# Side-chain changes in a minibinder against a Streptomyces lipocalin-family protein

The target is a lipocalin/fatty-acid binding family protein from an unclassified Streptomyces.

Target sequence: MAEDIPHLIGKFELTSPEHYDAYLGAVGMGLAQRSLAVSAAPVDEFTATATGYRLRVRTALRTIIQEFELGVGFGWKNEAELDAKTTFTGSGDQGLVEVDLLDGGGAITVLWTPAPQGMTKVFSFGGATFTCAYKRIG

Starting binder sequence: MSRREELKEEIRKVKGRIRESEEKLARMLQEGASEEKINELKREIFKDYEEKDSLEEELAELQ

In silico complex, binder last:
């Protein structure tokens, strides 16, 4: 059966570690943790569930698994180690908009966009943007 | 000591080890240590993160 985000279902491996490192630095991650995080390419995976989706993010530092429904907020510690209230909503091109409202104030916006051989995540924080490319691996 | 208490203590120890190793890694990166020495320390840190994750998973299963 087709999903609301069919081109984002599957596994995606980061291919732009320099841009991801810059994002992590901008949100406050220290030098050692950033260096570790980009040492093994992060892999993001979406799967469908009965009522929504499951996101699995594997980084060198941890594996995060979060189930959610579009438009329904949840609390988590995100991949940058920040406590946030997060909502995913659909976009008009079969992508997702993620908004992370940070406990310390401010927000991260992530635009997840399908691409021919993978996807991109565009992180926005503090007026800056960071475009990270991912290749589909499953 | 209960299994829950044992797991919490082991997690605390691993977190401490990781913190110390990450501080050393930061110094090595700032000082331009060789890539070989940096990668060796990273491998030890990755192993510690795996241990921590396994312990945390076991602790969560005791709820």
């Amino acid at each position: 059966m087709a999903e609301d985000i069919p081109h984002l279902i599957g596994k995606f491996e980061l291919t732009s570690p320099e841009h991801y490192d810059a994002y992590l630095g901008a949100v406050g991650m220290g030098l050692a943790q950033r260096s570790l995080a980009v040492s093994a390419a992060p892999v993001d995976e979406f799967t469908a569930t009965a009522t929504g989706y499951r996101l699995r993010v594997r980084t060198a530092l941890r594996t995060i698994i979060q189930e959610f429904e579009l438009g329904v907020g949840f609390g988590w510690k995100n991949e940058a180690e920040l406590d946030a209230k997060t909502t995913f909503t659909g976009s008009g091109d079969q992508g997702l908009v993620e908004v992370d409202l940070l406990d310390g104030g401010g927000a991260i916006t992530v635009l997840w966009t399908p691409a021919p051989q993978g996807m991109t995540k565009v992180f926005s924080f503090g007026g800056a943007t960071f475009t990270c490319a991912y290749k589909r691996i499953g | 000591m209960s299994r829950r208490e044992e797991l919490k203590e082991e997690i605390r120890k691993v977190k401490g080890r990781i913190r110390e190793s990450e501080e050393k890694l930061a110094r090595m990166l700032q000082e331009g240590a060789s890539e070989e020495k940096i990668n060796e320390l990273k491998r030890e840190i990755f192993k510690d993160y795996e241990e921590k994750d396994s312990l945390e998973e076991e602790l969560a299963e005791l709820q």

All structures and all statements about binding below come from computation, and none has been measured in an experiment.

## The binder's first helix and target L31, A32 and L36

The first design makes the changes E22→N/L25→V in the starting binder and is predicted to bind far worse. In the parent sequence, both residues lie on the first helix and rest against A32 and L36 of a target helix. Each replacement is shorter and may no longer reach that nonpolar patch, but the variant has no reliably modelled position on the target to confirm this.

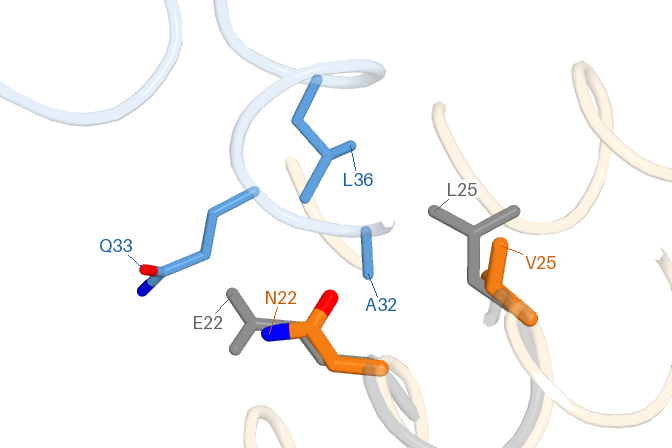
E22→N/L25→V laid onto the parent's pose, with old side chains in gray, new ones in orange and target A32, Q33 and L36 in blue. These views use one predicted model apiece and draw its polar contacts as dashes; only those that persist from model to model count as bonds in the text.

E22→Q/L25→H, at the same two positions, is predicted to destabilize the complex greatly. Glutamine keeps the length of glutamate without its charge, while histidine brings a polar ring to where leucine meets target A32 and L36. Either could be a poor match, and the binder's placement is too uncertain to show new contacts.

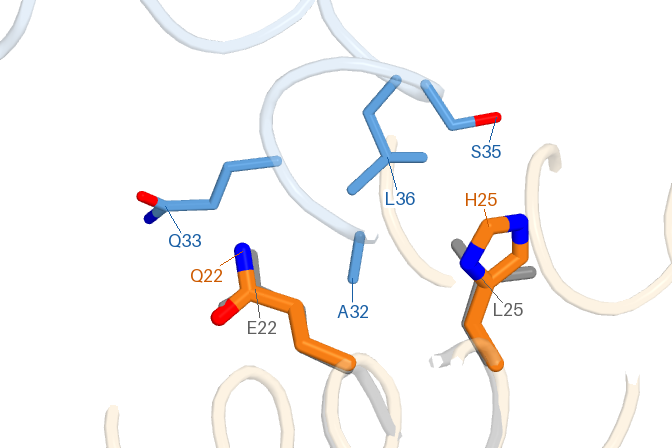
E22→Q/L25→H overlaid on the parent's pose beside target A32, Q33, S35 and L36.

With L25→V/L29→F, predicted binding is much weaker. Binder L29 ordinarily lies against target L31, one helical turn beyond binder L25. This design shrinks one leucine and enlarges the other, and no dependable bound arrangement emerges. Both replacements are hydrophobic, which suggests that shape matters here as well as nonpolar character.

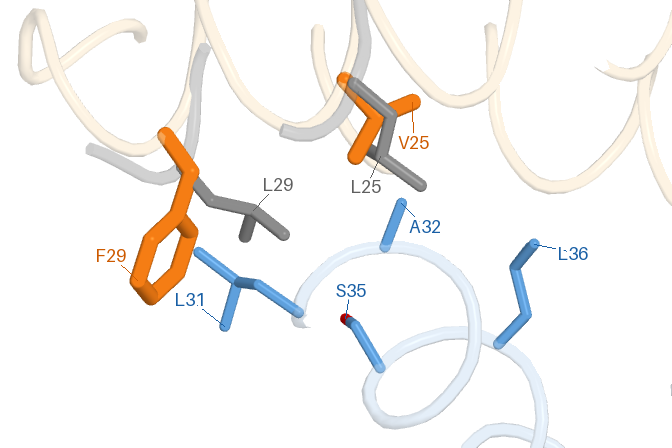
L25→V/L29→F placed on the parent's pose, with target L31, A32, S35 and L36.

The design L25→V/L29→F/K52→Q/D53→E is far inferior by the score. The two added changes sit on the second helix, where binder K52 grazes target R62 and binder D53 grazes target L61, R62 and T63. Altering these marginal contacts does not rescue the first-helix pair, and the binding mode is again unresolved. The starting binder remains the parent sequence.

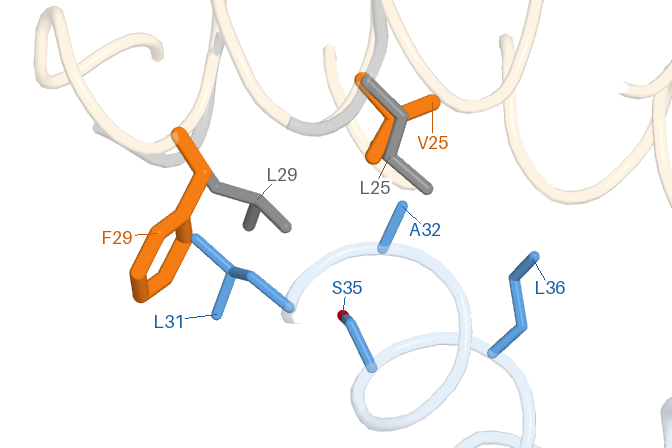
The L25→V and L29→F changes of this design on the parent's pose, near target L31, A32, S35 and L36.

## Both helices around target S35 and L36

I45→T, a single change on the second helix, is predicted to stabilize the complex. Threonine keeps the contact that isoleucine makes with target L36, and binder Y49 gains a hydrogen bond to target Q33. The smaller, more polar side chain may let the helices settle so that the tyrosine reaches its partner. T45 is carried forward in the parent sequence.

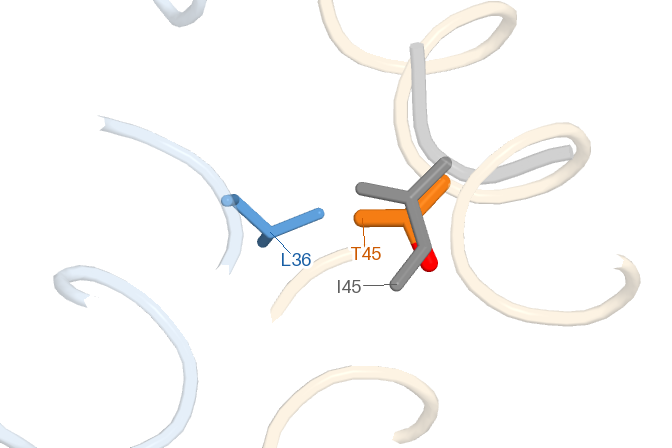
Binder I45→T next to target L36.

The next design carries E22→N alone and is predicted to bind far worse. In the parent, E22 lies along target A32, Q33 and L36, whereas the variant cannot be placed with confidence. Asparagine is one methylene shorter, uncharged and less favorable in a helix, and any of these differences could contribute. Position 22 is thus sensitive even with binder L25 intact.

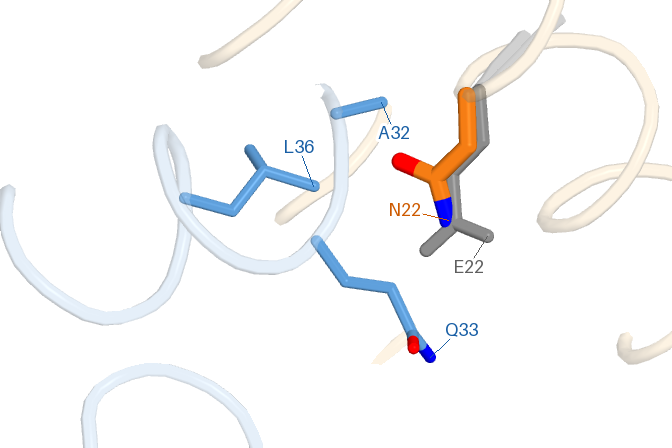
E22→N superimposed on the parent's pose, with target A32, Q33 and L36.

E20→K/F46→L is predicted to be helpful. Binder position 20 has no persistent contact with the target before or after. At position 46, phenylalanine touches target L36, S39 and A60, while leucine keeps only L36 and A60, and binder K42 also loses its hydrogen bond to target S39. These losses do not explain the gain. Leucine may fit more easily, or the charge reversal may help indirectly, but the two effects are not separated. Both changes enter the parent sequence.

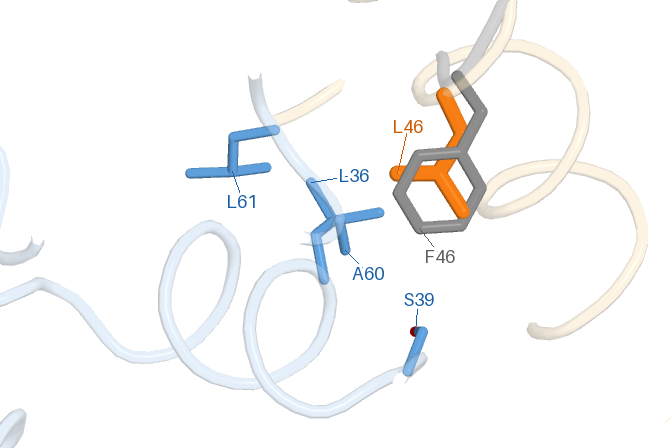
Binder F46→L among target L36, S39, A60 and L61.

With K42→N on the second helix, predicted binding is much weaker. Asparagine still forms a hydrogen bond to target S35 and touches L36, but it lacks the lysine's packing against S35. Farther along the helix, binder D53 loses its packing against target R62. Keeping the hydrogen bond is evidently not enough, and the long aliphatic stem or positive charge of lysine probably matters too.

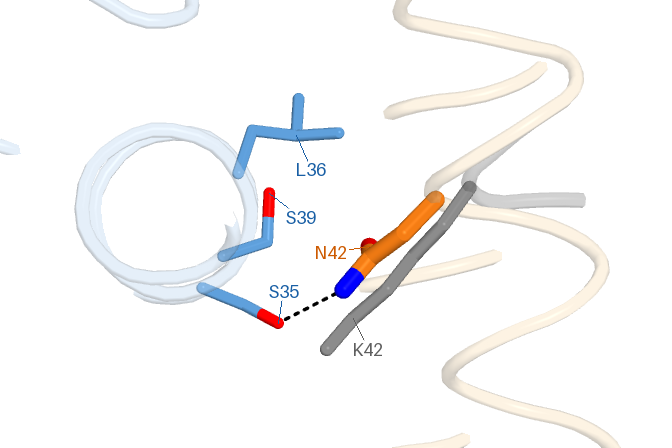
Binder K42→N with target S35, L36 and S39.

The first-helix changes E22→K/A26→T/L29→I/Q30→A are together predicted to be harmful. K22 keeps target L36 but loses A32, T26 only brushes target A32, I29 still meets target L31, and A30 gives up a faint contact with that same residue. On the second helix, D53 gains packing and a hydrogen bond with target T63, while L46 leaves target A60 and Y49 loses its bond to target Q33. The pattern suggests a shift of the whole binder that no single change can be blamed for.

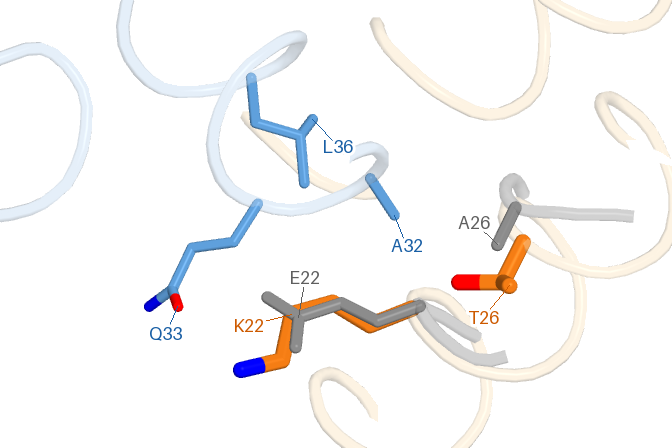
The E22→K and A26→T changes near target A32, Q33 and L36.

E22→K/L25→A is predicted to destabilize the complex severely. Both parent residues cover target A32 and L36, and the variant yields no trustworthy bound structure. K22 also occurs in the preceding, less damaging design, so the removal of most of the L25 side chain is a plausible cause, although the two designs differ in other ways.

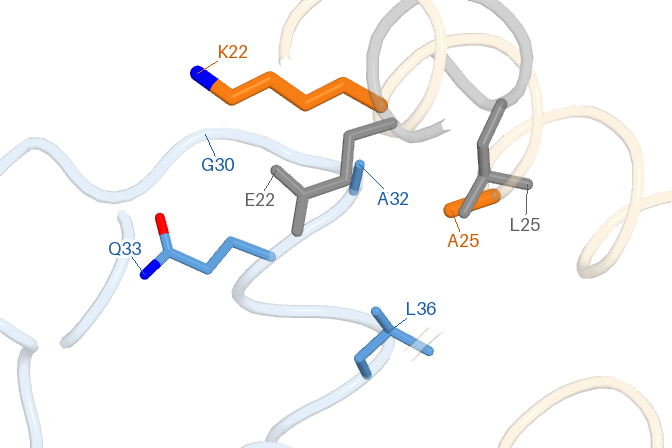
Binder E22→K/L25→A with target G30, A32, Q33 and L36.

## The second helix, from target S35 to the segment A60–T63

The design E22→Q/K42→R/L46→I/Y49→M is predicted to bind far worse. It alters four interface residues at once, and its own contacts cannot be assigned reliably. Methionine cannot reproduce the hydroxyl of Y49, a residue that bonds to target Q33 and rests on L61. The other changes are chemically conservative, but all affect residues touching target L36, so the loss may have several sources.

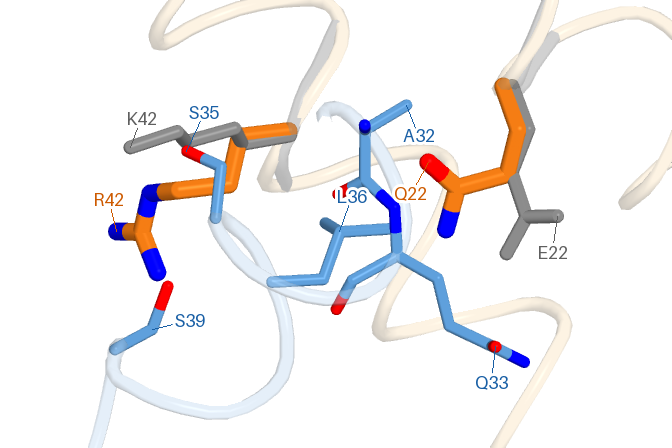
The E22→Q and K42→R changes laid onto the parent's pose, with target A32, Q33, S35, L36 and S39.

T45→V/D53→N is far inferior by the score. Valine touches target L36 just as threonine does. The parent's D53 lies against target R62 and bonds to the backbone of T63. N53 keeps these contacts and adds hydrogen bonds to the target backbone at T59, A60 and R62, while binder L46 loses target A60. A richer hydrogen-bond network therefore need not mean a better design. The cost may lie in the lost packing, the missing threonine hydroxyl or the removal of a negative charge beside target R62.

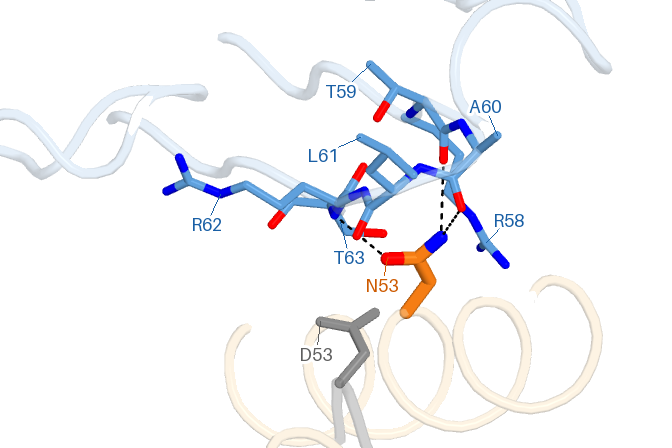
Binder D53→N alongside target R58, T59, A60, L61, R62 and T63.

On its own, K42→S is predicted to be very harmful. The parent's lysine bonds to target S35 and lies across S35 and L36, whereas the serine variant finds no well-defined position. As with asparagine at this site, a short, neutral polar side chain seems unable to replace the reach or charge of lysine.

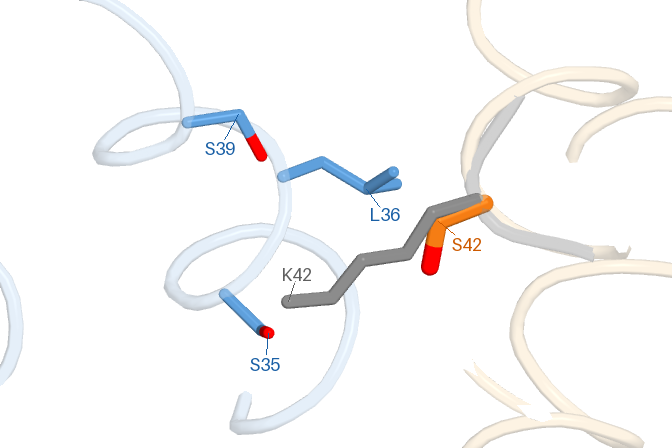
K42→S overlaid on the parent's pose, near target S35, L36 and S39.

For L25→I/L46→E, predicted binding is much weaker, and the modelled placement is unreliable. Glutamate puts a charge where L46 contacts the nonpolar target residues L36 and A60, which would probably carry a desolvation cost. Isoleucine moves the side-chain branch closer to the backbone and may fit target A32 and L36 less well than L25 does. Neither effect is isolated.

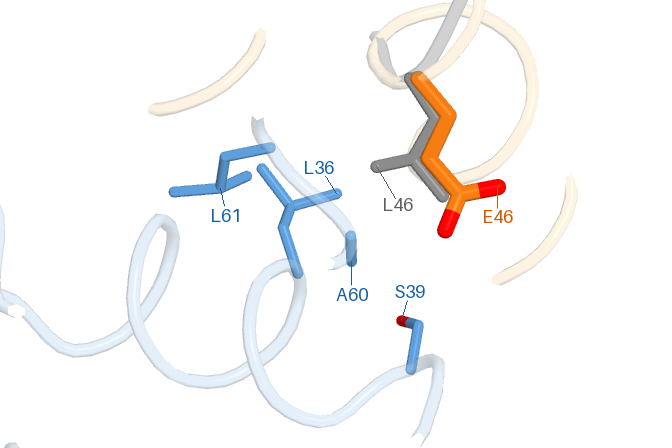
The L46→E change on the parent's pose, with target L36, S39, A60 and L61.

## The rim of the interface and the patch around target L36

The combination E22→L/L25→V/A26→N/D53→L is predicted to destabilize the complex greatly. L22 touches target A32 and Q33, and V25 touches only A32, so both positions lose target L36. N26, like the alanine it replaces, only skims target L31 and A32. L53 gives up the packing on target R62 and the bond to the T63 backbone, keeping just a glancing contact with T63. The design appears to loosen both the central patch and its polar edge.

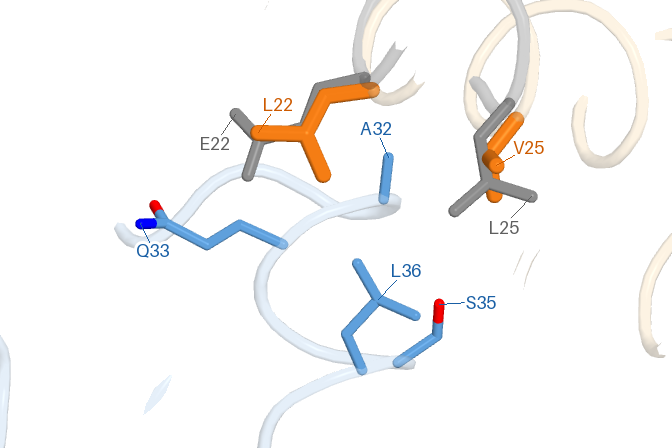
The E22→L and L25→V changes facing target A32, Q33, S35 and L36.

The combination A26→E/Q30→K/E35→K/K37→D is predicted to bind better. K30 settles against target L31, which Q30 only brushes, and E26 has just a faint contact with target A32. Binder positions 35 and 37 make no lasting target contact in either form. Elsewhere, binder E22 loses its packing on target A32 and binder K42 its packing on target S35. The lysine stem at position 30 may usefully extend the nonpolar contact, but the rearranged surface charges could also contribute. All four changes join the parent sequence.

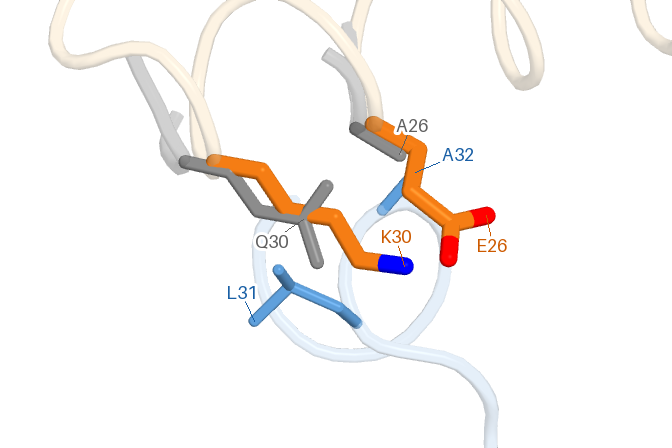
The A26→E and Q30→K changes beside target L31 and A32.

E36→K/T45→I is inferior by the score. Binder position 36 has no stable target contact with either side chain, and position 45 touches target L36 with both. Binder E22 and K42 regain their packing on target A32 and S35, respectively, so the contacts do not account for the decline. The result agrees with the earlier advantage of threonine over isoleucine, although the charge reversal may share responsibility. Neither change is kept.

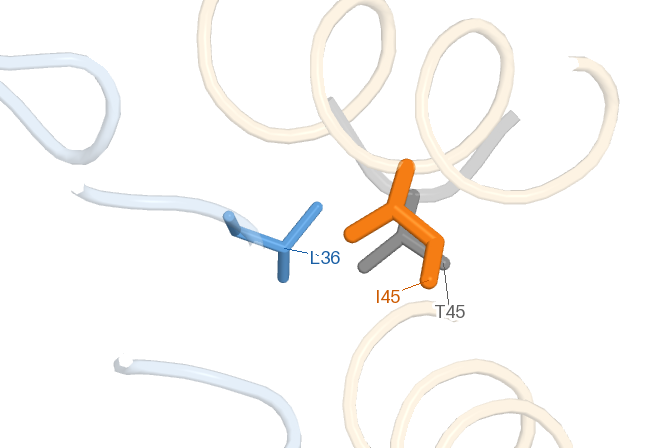
Binder T45→I next to target L36.

## What the target wants from a binder

The best design overall carries E20→K/A26→E/Q30→K/E35→K/K37→D/I45→T/F46→L. It is predicted to bind far better than the starting binder, and its interface is modelled with confidence.

Final binder sequence: MSRREELKEEIRKVKGRIRKSEEKLERMLKEGASKEDINELKRETLKDYEEKDSLEEELAELQ

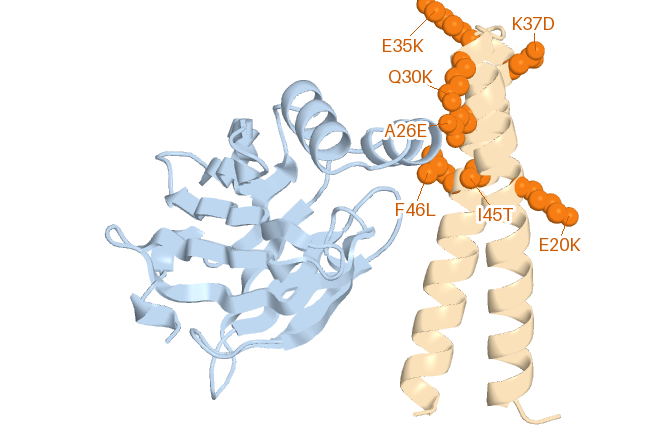
The whole final complex, with the target in pale blue, the binder in pale orange and side chains that differ from the start as orange spheres.

The predictions favor a binder that surrounds target L36 from two helices, using positions 22, 25, 42, 45 and 46. On the first helix, they favor glutamate at 22 and leucine at 25, which also covers target A32. Every design that replaces L25 is predicted to bind far worse, though it is never changed alone. Leucine at 29 and the long side chain of lysine at 30 cover target L31.

On the second helix, single changes support lysine at 42, bonded to target S35, and threonine over isoleucine at 45. The other preferences rest on combined changes: leucine at 46 against target L36 and A60, tyrosine at 49 linking target Q33 and L61, and aspartate at 53 beside target R62 and T63. The charged residues at 20, 26, 35 and 37 accompany improvements, but their separate roles are unknown.

The predictions argue against asparagine at 22 and short polar residues at 42. Less directly, they argue against reshaping L25, placing a negative charge at 46 or removing the one at 53. Extra hydrogen bonds around target A60–T63 are no guarantee of improvement, since the variants that add them while losing the contact between binder L46 and target A60 are predicted to bind worse.